# Editing an antibody Fv against the iron donor protein CyaY

Target, bacterial CyaY: MPRGDFADDNAFRQQVATDLRSLLDQLDEVDADELDPMLTPGTLTIRFESGATYVLSQQTPTHELWLSAELQAWHFVHEDGAWVERDTGEPMTELLGTLISKRLGEPVHLQL

Starting Fv, numbered sequentially along each chain: VH: DVQLQESGPSLVKPSQTLSLTCSVTGDSVTNRGWSWIRKFPGNRLEYMGYVRRDGSTLYNPSLKSRISITRDTSKNQYYLDLNSVTTEDTATYYCANKKGRYWGQGTLVTVSA VL: DIVLTQSPATLSVTPGNSVSLSCRASQSIYLNLHWYQQKSHESPRLLIKYVSRLMSGIPSRFRGRGRGTRFRLSINSVETEDFGMYFCQQRLSRHRTFGGGTKLEIK

Modelled complex:
């Protein structure tokens, strides 16, 4: 059984769809041409004008969200109502917000 | 707020190069991506391309052999050059930021012998 | 290129009535669709991002919905200032494309 809050894959997919749309909307509110987010089913892609791309994608077999950014990867599980890095417990929104803030040179705060 | 203003000739002869300037105020030309869009007679819009903050470009594939978008940071301007024009290039030309929030007023360019 | 087909080409309406404009994509673009308005003798104006996110200052009578290949823009109780052209634009591809437009005109 996958780790985390979801009883089945459908509950997982529904939460992912809600959360990725919320992140898209928050990133769209940032007034910076540098930040060019787009959404496809199960995947939020954040395109930077510098050429960098962050990909946050669902992994249904494990009930995880996987982030590819800055030549690194993070894996998040949903526990106690929040997406957290599966080994360190760092909240996904804080980790992602920190990465984006560093690239933009201005603070970006994300919440779910 | 950011303001954009197109300038350039209103009449260009076939086979010549159409050259337009967009003057940017309220922000540095290096802080955003900037695009050119045109509206043909009959109200069809065509995205022509953009220049990124780092100076790299993306062009509409149908225009790729003829188009150049460049910047001049000292004048805070960016430019469209469209080579080898025909009467089918007659359109109203707009400059805009890449995200499409800020637009110039548009300038009609007629290509005619 | 991703082709966007808008219908109808022209829509005549009496102020106070509601309308719905259609945009169809040649392939799924999921939610990566924007709407622009262009009034006579004005520049295009971004109304809605990502199907349903209204830009600041856009009246709540404007509403977007849709997903995948089929999208609609609704205007509840059309006002005289709403007449003009409406264009959808896809942003799934870095090469942006526009629909052919719908002209909203007074009946």
């Amino acid at each position: 059984m996958p780790r985390g809050d979801f009883a089945d894959d459908n509950a997982f997919r529904q939460q992912v769809a809600t959360d990725l749309r919320s992140l898209l909307d928050q990133l769209d509110e940032v007034d910076a041409d540098e930040l060019d987010p787009m959404l496809t089913p199960g995947t939020l892609t954040i395109r930077f004008e510098s050429g960098a791309t962050y990909v946050l994608s669902q992994q249904t077999p494990t009930h995880e969200l996987w982030l590819s950014a800055e030549l690194q990867a993070w894996h998040f599980v949903h526990e106690d109502g929040a997406w957290v890095e599966r080994d360190t417990g760092e909240p996904m929104t804080e980790l992602l917000g920190t990465l984006i803030s560093k690239r933009l040179g201005e603070p970006v705060h994300l919440q779910l | 707020d950011v303001q954009l203003q197109e300038s350039g000739p209103s009449l260009v002869k076939p086979s010549q190069t159409l050259s337009l300037t967009c003057s940017v105020t309220g922000d540095s030309v290096t802080n955003r991506g900037w695009s050119w869009i045109r509206k043909f007679p009959g109200n069809r819009l065509e995205y022509m391309g953009y220049v990124r903050r780092d100076g790299s470009t993306l062009y509409n594939p149908s225009l790729k052999s003829r188009i150049s978008i460049t910047r001049d940071t000292s004048k805070n301007q960016y430019y469209l050059d469209l080579n080898s024009v025909t009467t089918e290039d007659t359109a109203t030309y707009y400059c805009a930021n890449k995200k499409g929030r800020y637009w110039g007023q548009g300038t009609l360019v007629t290509v005619s012998a | 290129d991703i082709v966007l087909t808008q219908s109808p080409a022209t829509l005549s309406v009496t102020p106070g009535n509601s309308v719905s404009l259609s945009c169809r994509a040649s392939q799924s673009i999921y939610l990566n669709l924007h709407w622009y308005q262009q009034k006579s003798h004005e520049s295009p104006r971004l109304l809605i991002k990502y199907v349903s996110r209204l830009m600041s200052g856009i009246p709540s009578r404007f509403r977007g919905r849709g997903r995948g290949t089929r999208f609609r823009l609704s205007i509840n109780s059309v006002e005289t200032e709403d007449f003009g052209m409406y264009f959808c634009q896809q942003r799934l591809s870095r090469h942006r494309t526009f629909g052919g437009g719908t002209k909203l005109e007074i009946k």

All structures and outcomes here are computed, and no experiment supports these predictions of binding.

## Design 1: VH R32->W

In the starting Fv, the current lead, VH R32 of CDR-H1 forms salt bridges with target D31 and D33. What does tryptophan do here?

Prediction: Affinity decreases, and the edit is dropped. The complex cannot be modelled reliably, probably because a bulky neutral ring cannot pair with this acidic loop.

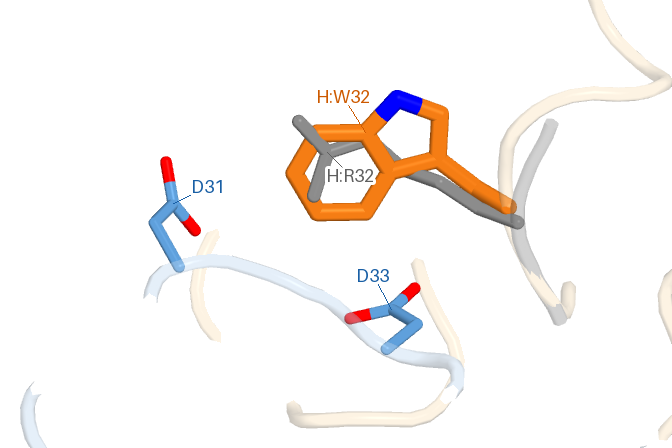
VH R32->W overlaid on the earlier pose near target D31 and D33, with the old side chain gray, the new orange and target residues blue. Throughout, dashed lines are the polar contacts of just the one model drawn; some don't hold up in repeat predictions, and the text doesn't count them.

## Design 2: VL N32->I

VL N32 in CDR-L1 rests against target M38 and hydrogen-bonds to the backbone of target L39. How does isoleucine compare?

Prediction: Affinity is lower, so asparagine stays. No dependable pose emerges. Isoleucine's side chain cannot hydrogen-bond, which likely leaves the target strand's backbone without a partner.

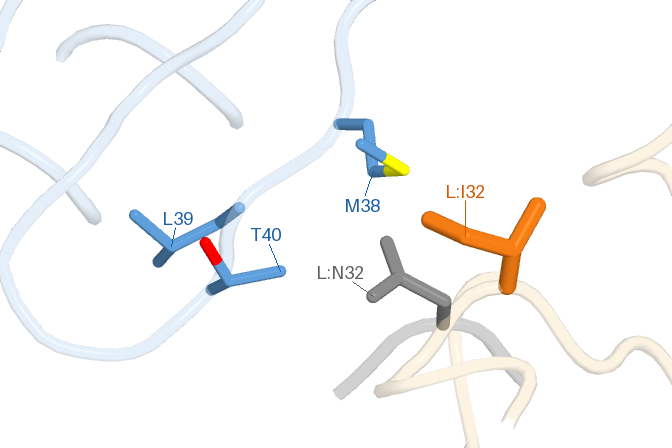
VL N32->I beside target M38, L39 and T40.

## Design 3: VL R53->Y

VL R53 in CDR-L2 makes salt bridges with D25 and E29 of the target. What follows from substituting tyrosine?

Prediction: Affinity is about the same, and the current lead stands. Tyrosine lies against target R21 and D25 and hydrogen-bonds to the R21 backbone. VL K49 picks up a salt bridge with target D25, perhaps compensating for the lost charge.

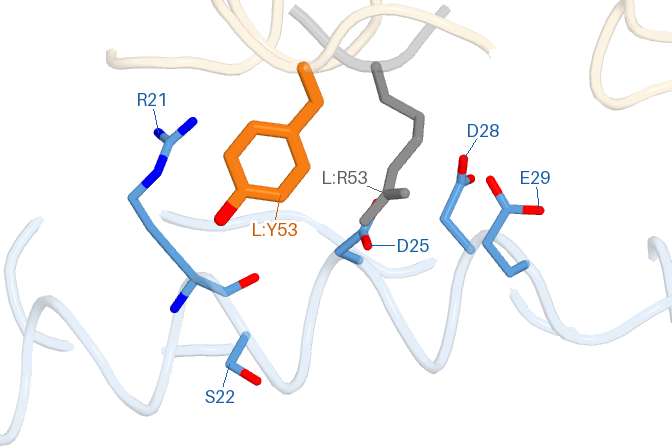
VL R53->Y near target R21, D25 and E29.

## Design 4: VH K98->H

VH K98 in CDR-H3 pairs its charge with target D36 and E49. What happens with histidine?

Prediction: Affinity holds steady, and the edit is not kept. Histidine touches and hydrogen-bonds to target E49, which apparently makes up for the salt bridges.

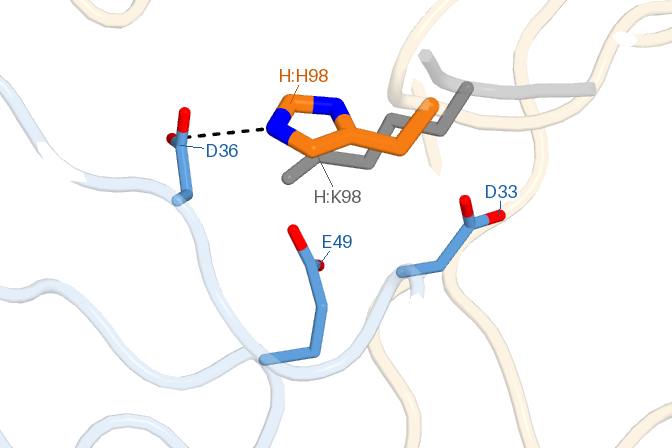
VH K98->H among target D33, D36 and E49.

## Design 5: VL Y30->L

VL Y30 in CDR-L1 lies across target L39, T40 and P41. How does leucine fare?

Prediction: Affinity decreases, so tyrosine remains. The binding mode becomes uncertain. Leucine is hydrophobic but may lack the broad, flat face needed to cover this patch.

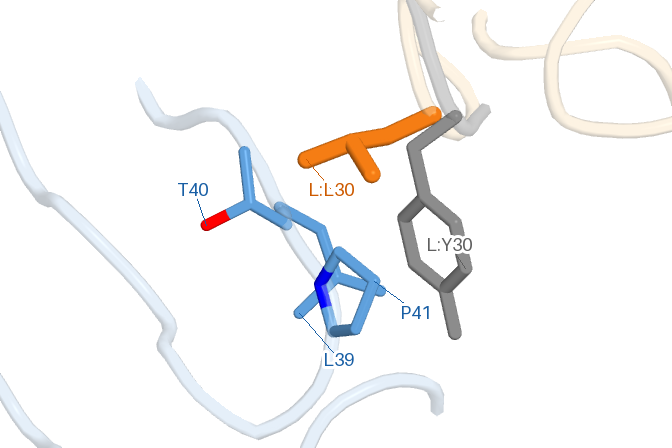
VL Y30->L overlaid on the earlier pose by target L39, T40 and P41.

## Design 6: VH K99->L and VL Y50->L

VH K99 in CDR-H3 touches target D33 and hydrogen-bonds to the backbone at target A32 and L35. VL Y50 in CDR-L2 contacts target L24 and D28 and hydrogen-bonds with target R21 and P37. What if both become leucine?

Prediction: The pair gives lower affinity and is discarded. No trustworthy pose results. Both edits remove side-chain hydrogen bonding, but this design cannot apportion the loss.

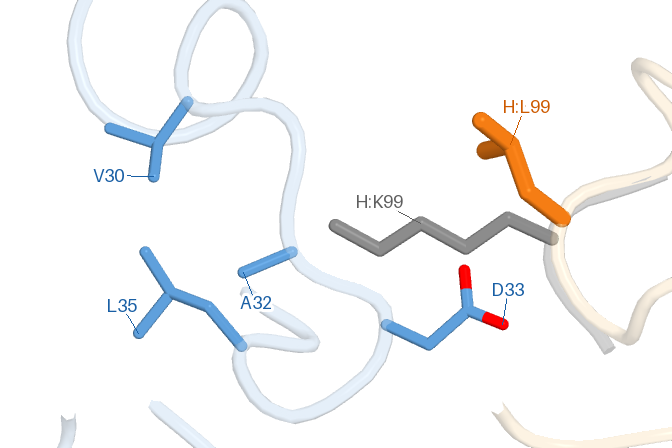
VH K99->L overlaid on the earlier pose near target A32, D33 and L35.

## Design 7: VL Y50->Q

VL Y50 spans the target's helix at L24 and D28 and its backbone at P37. What does glutamine do there?

Prediction: Affinity decreases, and the current lead is unchanged. The Fv cannot be placed with confidence. Glutamine can hydrogen-bond, so the ring's shape and reach probably matter too.

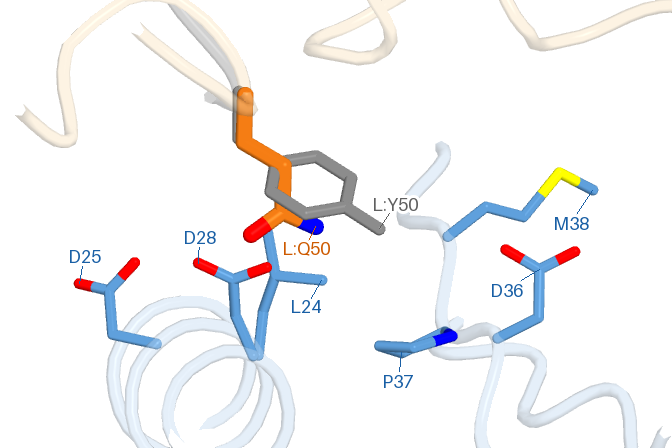
VL Y50->Q overlaid on the earlier pose near target L24, D28 and P37.

## Design 8: VL Y30->R

How does arginine compare with VL Y30 over target L39, T40 and P41?

Prediction: With arginine, affinity is lower, and the edit is rejected. The pose is unreliable. This uncharged patch offers no salt bridge, and like leucine, arginine lacks an aromatic ring.

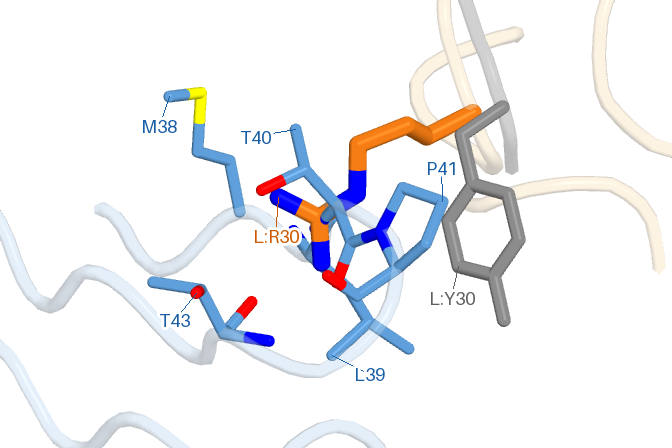
VL Y30->R overlaid on the earlier pose by target L39, T40 and P41.

## Design 9: VH K99->L

VH K99 hydrogen-bonds to the backbone of target A32 and L35. What does leucine do as the only edit?

Prediction: Affinity decreases, so lysine stays. This edit alone leaves the pose uncertain, likely because leucine has no amine to offer the target's backbone carbonyls.

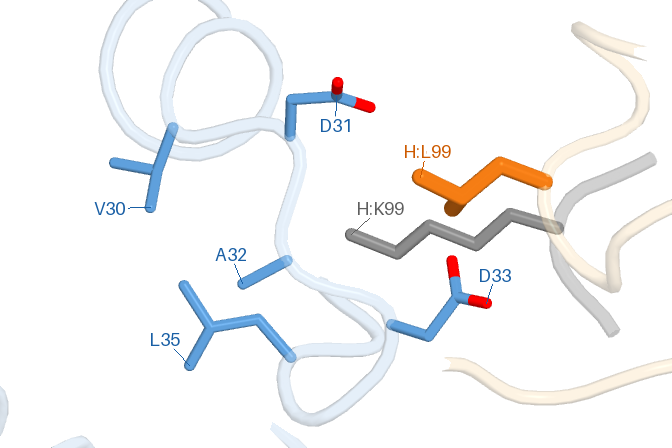
VH K99->L near target A32, D33 and L35.

## Design 10: VH Y50->F

VH Y50 in CDR-H2 only grazes target E49. What comes of removing its hydroxyl?

Prediction: Affinity is essentially unchanged, and tyrosine is retained. Phenylalanine makes no lasting target contact, suggesting that the hydroxyl contributes little in the current lead.

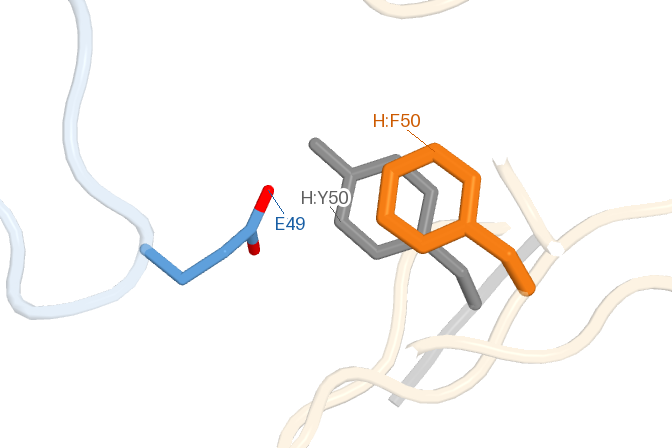
VH Y50->F near target E49.

## Design 11: VL R53->G

VL R53 pairs with target D25 and E29. What happens when glycine removes the side chain altogether?

Prediction: Affinity increases, and this becomes the current lead. Glycine merely brushes target R21. Framework residue VL K49 gains a salt bridge with target E29, while VH K98 and K99 gain hydrogen bonds to target D33 and D28, respectively. Tyrosine allowed similar bonds without a gain, so glycine's small size or flexibility may be what helps.

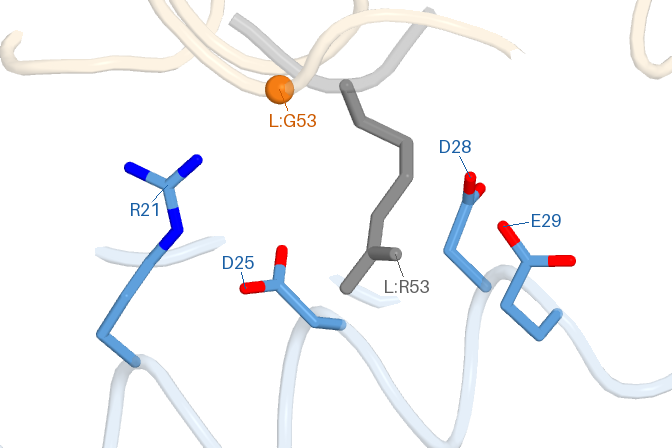
VL R53->G near target R21, D25 and E29.

## Design 12: VL R91->Q

VL R91 in CDR-L3 pairs with target D36 in the starting Fv, but in the current lead shows only a hydrogen bond from its backbone to target R47. How does glutamine fare?

Prediction: Affinity decreases sharply, so arginine stays. No credible pose is found. A backbone bond does not explain such sensitivity, though positive charge near target D36 may still matter.

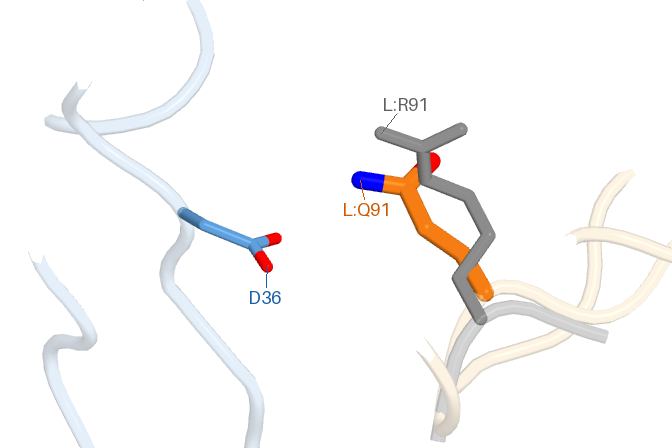
VL R91->Q near target D36.

## Design 13: VL G53->L and VL R94->N

VL G53 sits at the edge of target R21, while VL R94 in CDR-L3 lies against the like-charged target R47. What do leucine and asparagine do together?

Prediction: Affinity is much lower, and neither edit is kept. The pose is unresolved. Added bulk at VL 53 or lost contact at VL 94 could be responsible, but the two are not separated.

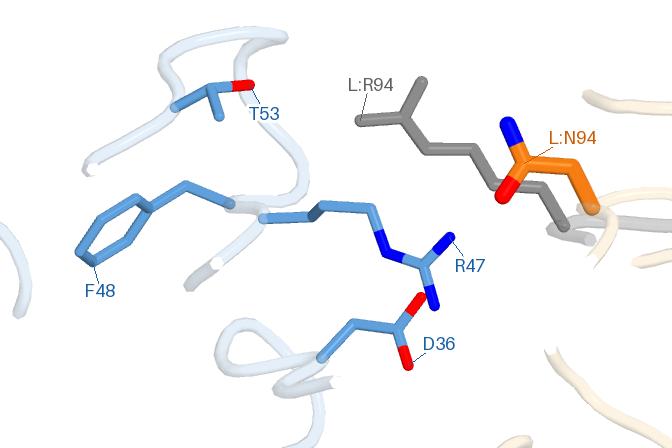
VL R94->N overlaid on the earlier pose near target D36, R47 and F48.

## Design 14: VH G33->L

VH G33 in CDR-H1 hydrogen-bonds through its backbone to target D33. What does adding a leucine side chain do?

Prediction: Affinity is higher, giving a new current lead. Leucine keeps that bond and nestles against target D33 and E49, probably filling empty space. VH Y50 now hydrogen-bonds to target E49 and VH K98 pairs with target D36, although VH R53 loses its salt bridge with target E34.

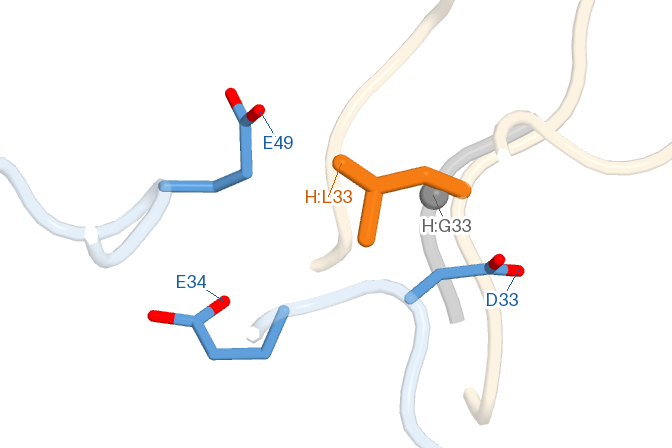
VH G33->L among target D33, E34 and E49.

## Design 15: VL L31->I

VL L31 in CDR-L1 makes only glancing contact with target R21 and L39. How does its isomer compare?

Prediction: Affinity increases, and isoleucine joins the current lead. It sits more firmly against both residues, suggesting that branching nearer the backbone fits better. Elsewhere, VH R101 gains a salt bridge with target D31.

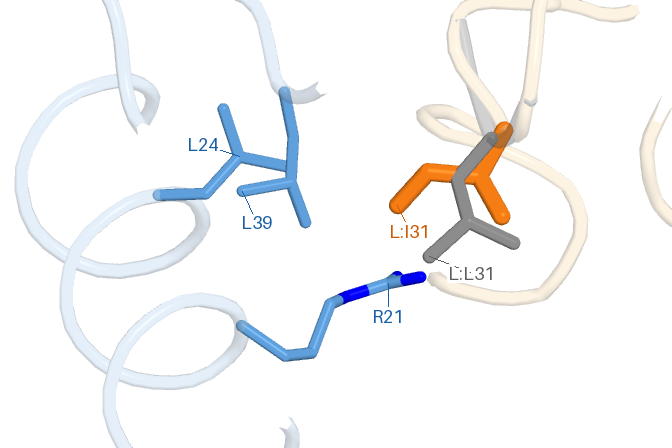
VL L31->I near target R21, L24 and L39.

## Design 16: VH K98->R and VL L92->F

VH K98 contacts target D33 and forms salt bridges with target D36 and E49. VL L92 in CDR-L3 touches target M38, and its backbone hydrogen-bonds to target R47. What does this pair of edits do?

Prediction: Together they give higher affinity and enter the current lead. Arginine stays against target D33 and paired with E49, but loses D36. Phenylalanine keeps leucine's contacts and may cover the methionine better. Neither edit can be credited alone.

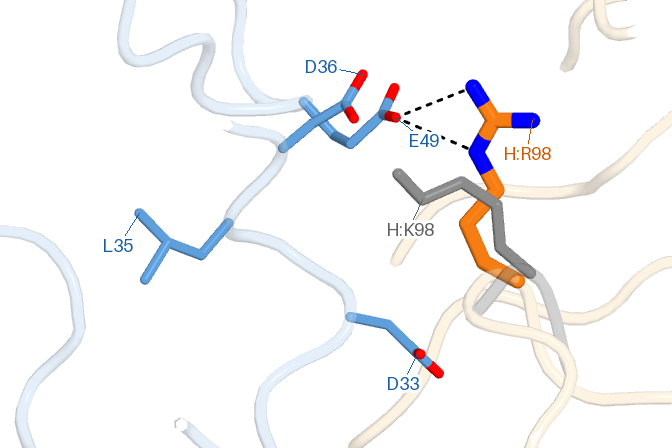
VH K98->R among target D33, D36 and E49.

## Design 17: VL R91->Y

VL R91 still bonds to target R47 through its backbone. What happens with tyrosine?

Prediction: Affinity is lower, and the edit is set aside. The backbone bond survives, so the contacts do not explain the drop. Tyrosine and glutamine both remove a positive charge, a plausible shared cause.

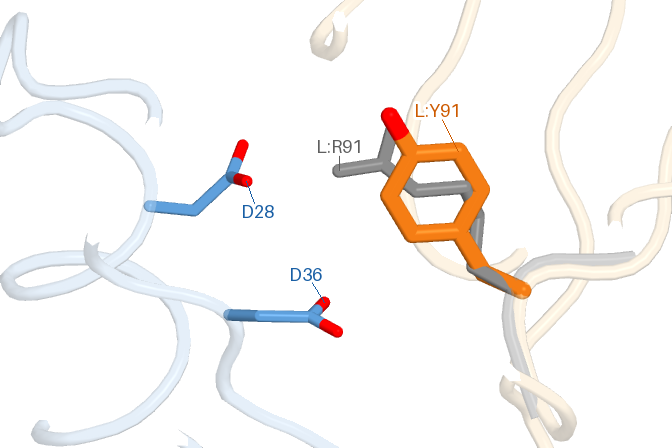
VL R91->Y with target D28 and D36.

## Design 18: VL Y30->F

VL Y30 still covers target L39, T40 and P41. How does phenylalanine compare?

Prediction: Affinity barely changes, and the current lead stands. Phenylalanine keeps the same contacts. Taken with leucine and arginine, this suggests that the ring matters and the hydroxyl is dispensable.

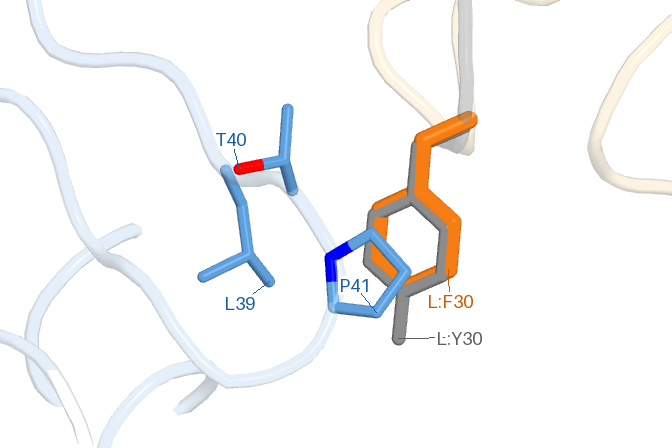
VL Y30->F over target L39, T40 and P41.

## The resulting Fv

Design 16 is the best overall, carrying VH G33->L, VH K98->R, VL L31->I, VL R53->G and VL L92->F. Its modelled interface is confident, and its predicted affinity is much higher than that of the starting Fv.

Final sequence: VH: DVQLQESGPSLVKPSQTLSLTCSVTGDSVTNRLWSWIRKFPGNRLEYMGYVRRDGSTLYNPSLKSRISITRDTSKNQYYLDLNSVTTEDTATYYCANRKGRYWGQGTLVTVSA VL: DIVLTQSPATLSVTPGNSVSLSCRASQSIYINLHWYQQKSHESPRLLIKYVSGLMSGIPSRFRGRGRGTRFRLSINSVETEDFGMYFCQQRFSRHRTFGGGTKLEIK

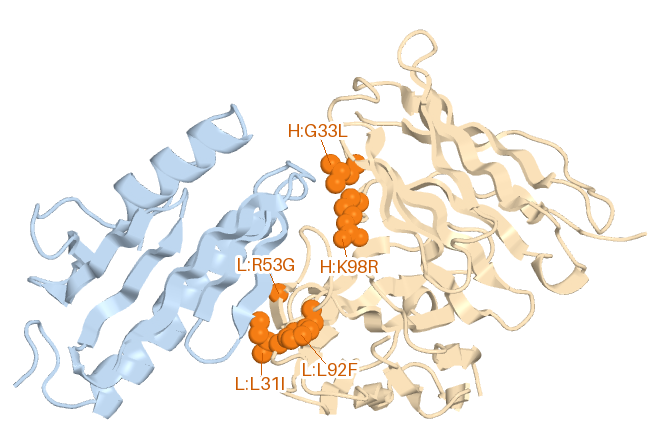
The final complex, with the target pale blue, the Fv pale orange and side chains that differ from the start as orange spheres.

## What CyaY wants from a binder

Around the target's acidic D31, D33, D36 and E49, the predictions favor positive, hydrogen-bonding side chains: arginine at VH 32, lysine at VH 99 and, for less clear reasons, arginine at VL 91. Leucine at VH 33 adds close contact. VH 98 tolerates histidine, and arginine there is favored only as tested alongside phenylalanine at VL 92.

Along target M38 to P41, they favor an aromatic ring at VL 30, isoleucine at VL 31 and a backbone-bonding asparagine at VL 32. Against the target helix, they favor tyrosine at VL 50 and glycine at VL 53, where VL K49 can pair with target D28 and E29.

The edits to avoid, by these predictions, are those that strip the rings from VL 30 or VL 50, neutralize VL 91, or put hydrophobic side chains at VH 32, VH 99 or VL 32. A salt bridge is not automatically worth keeping, however: predicted affinity increases when VL R53 gives way to glycine.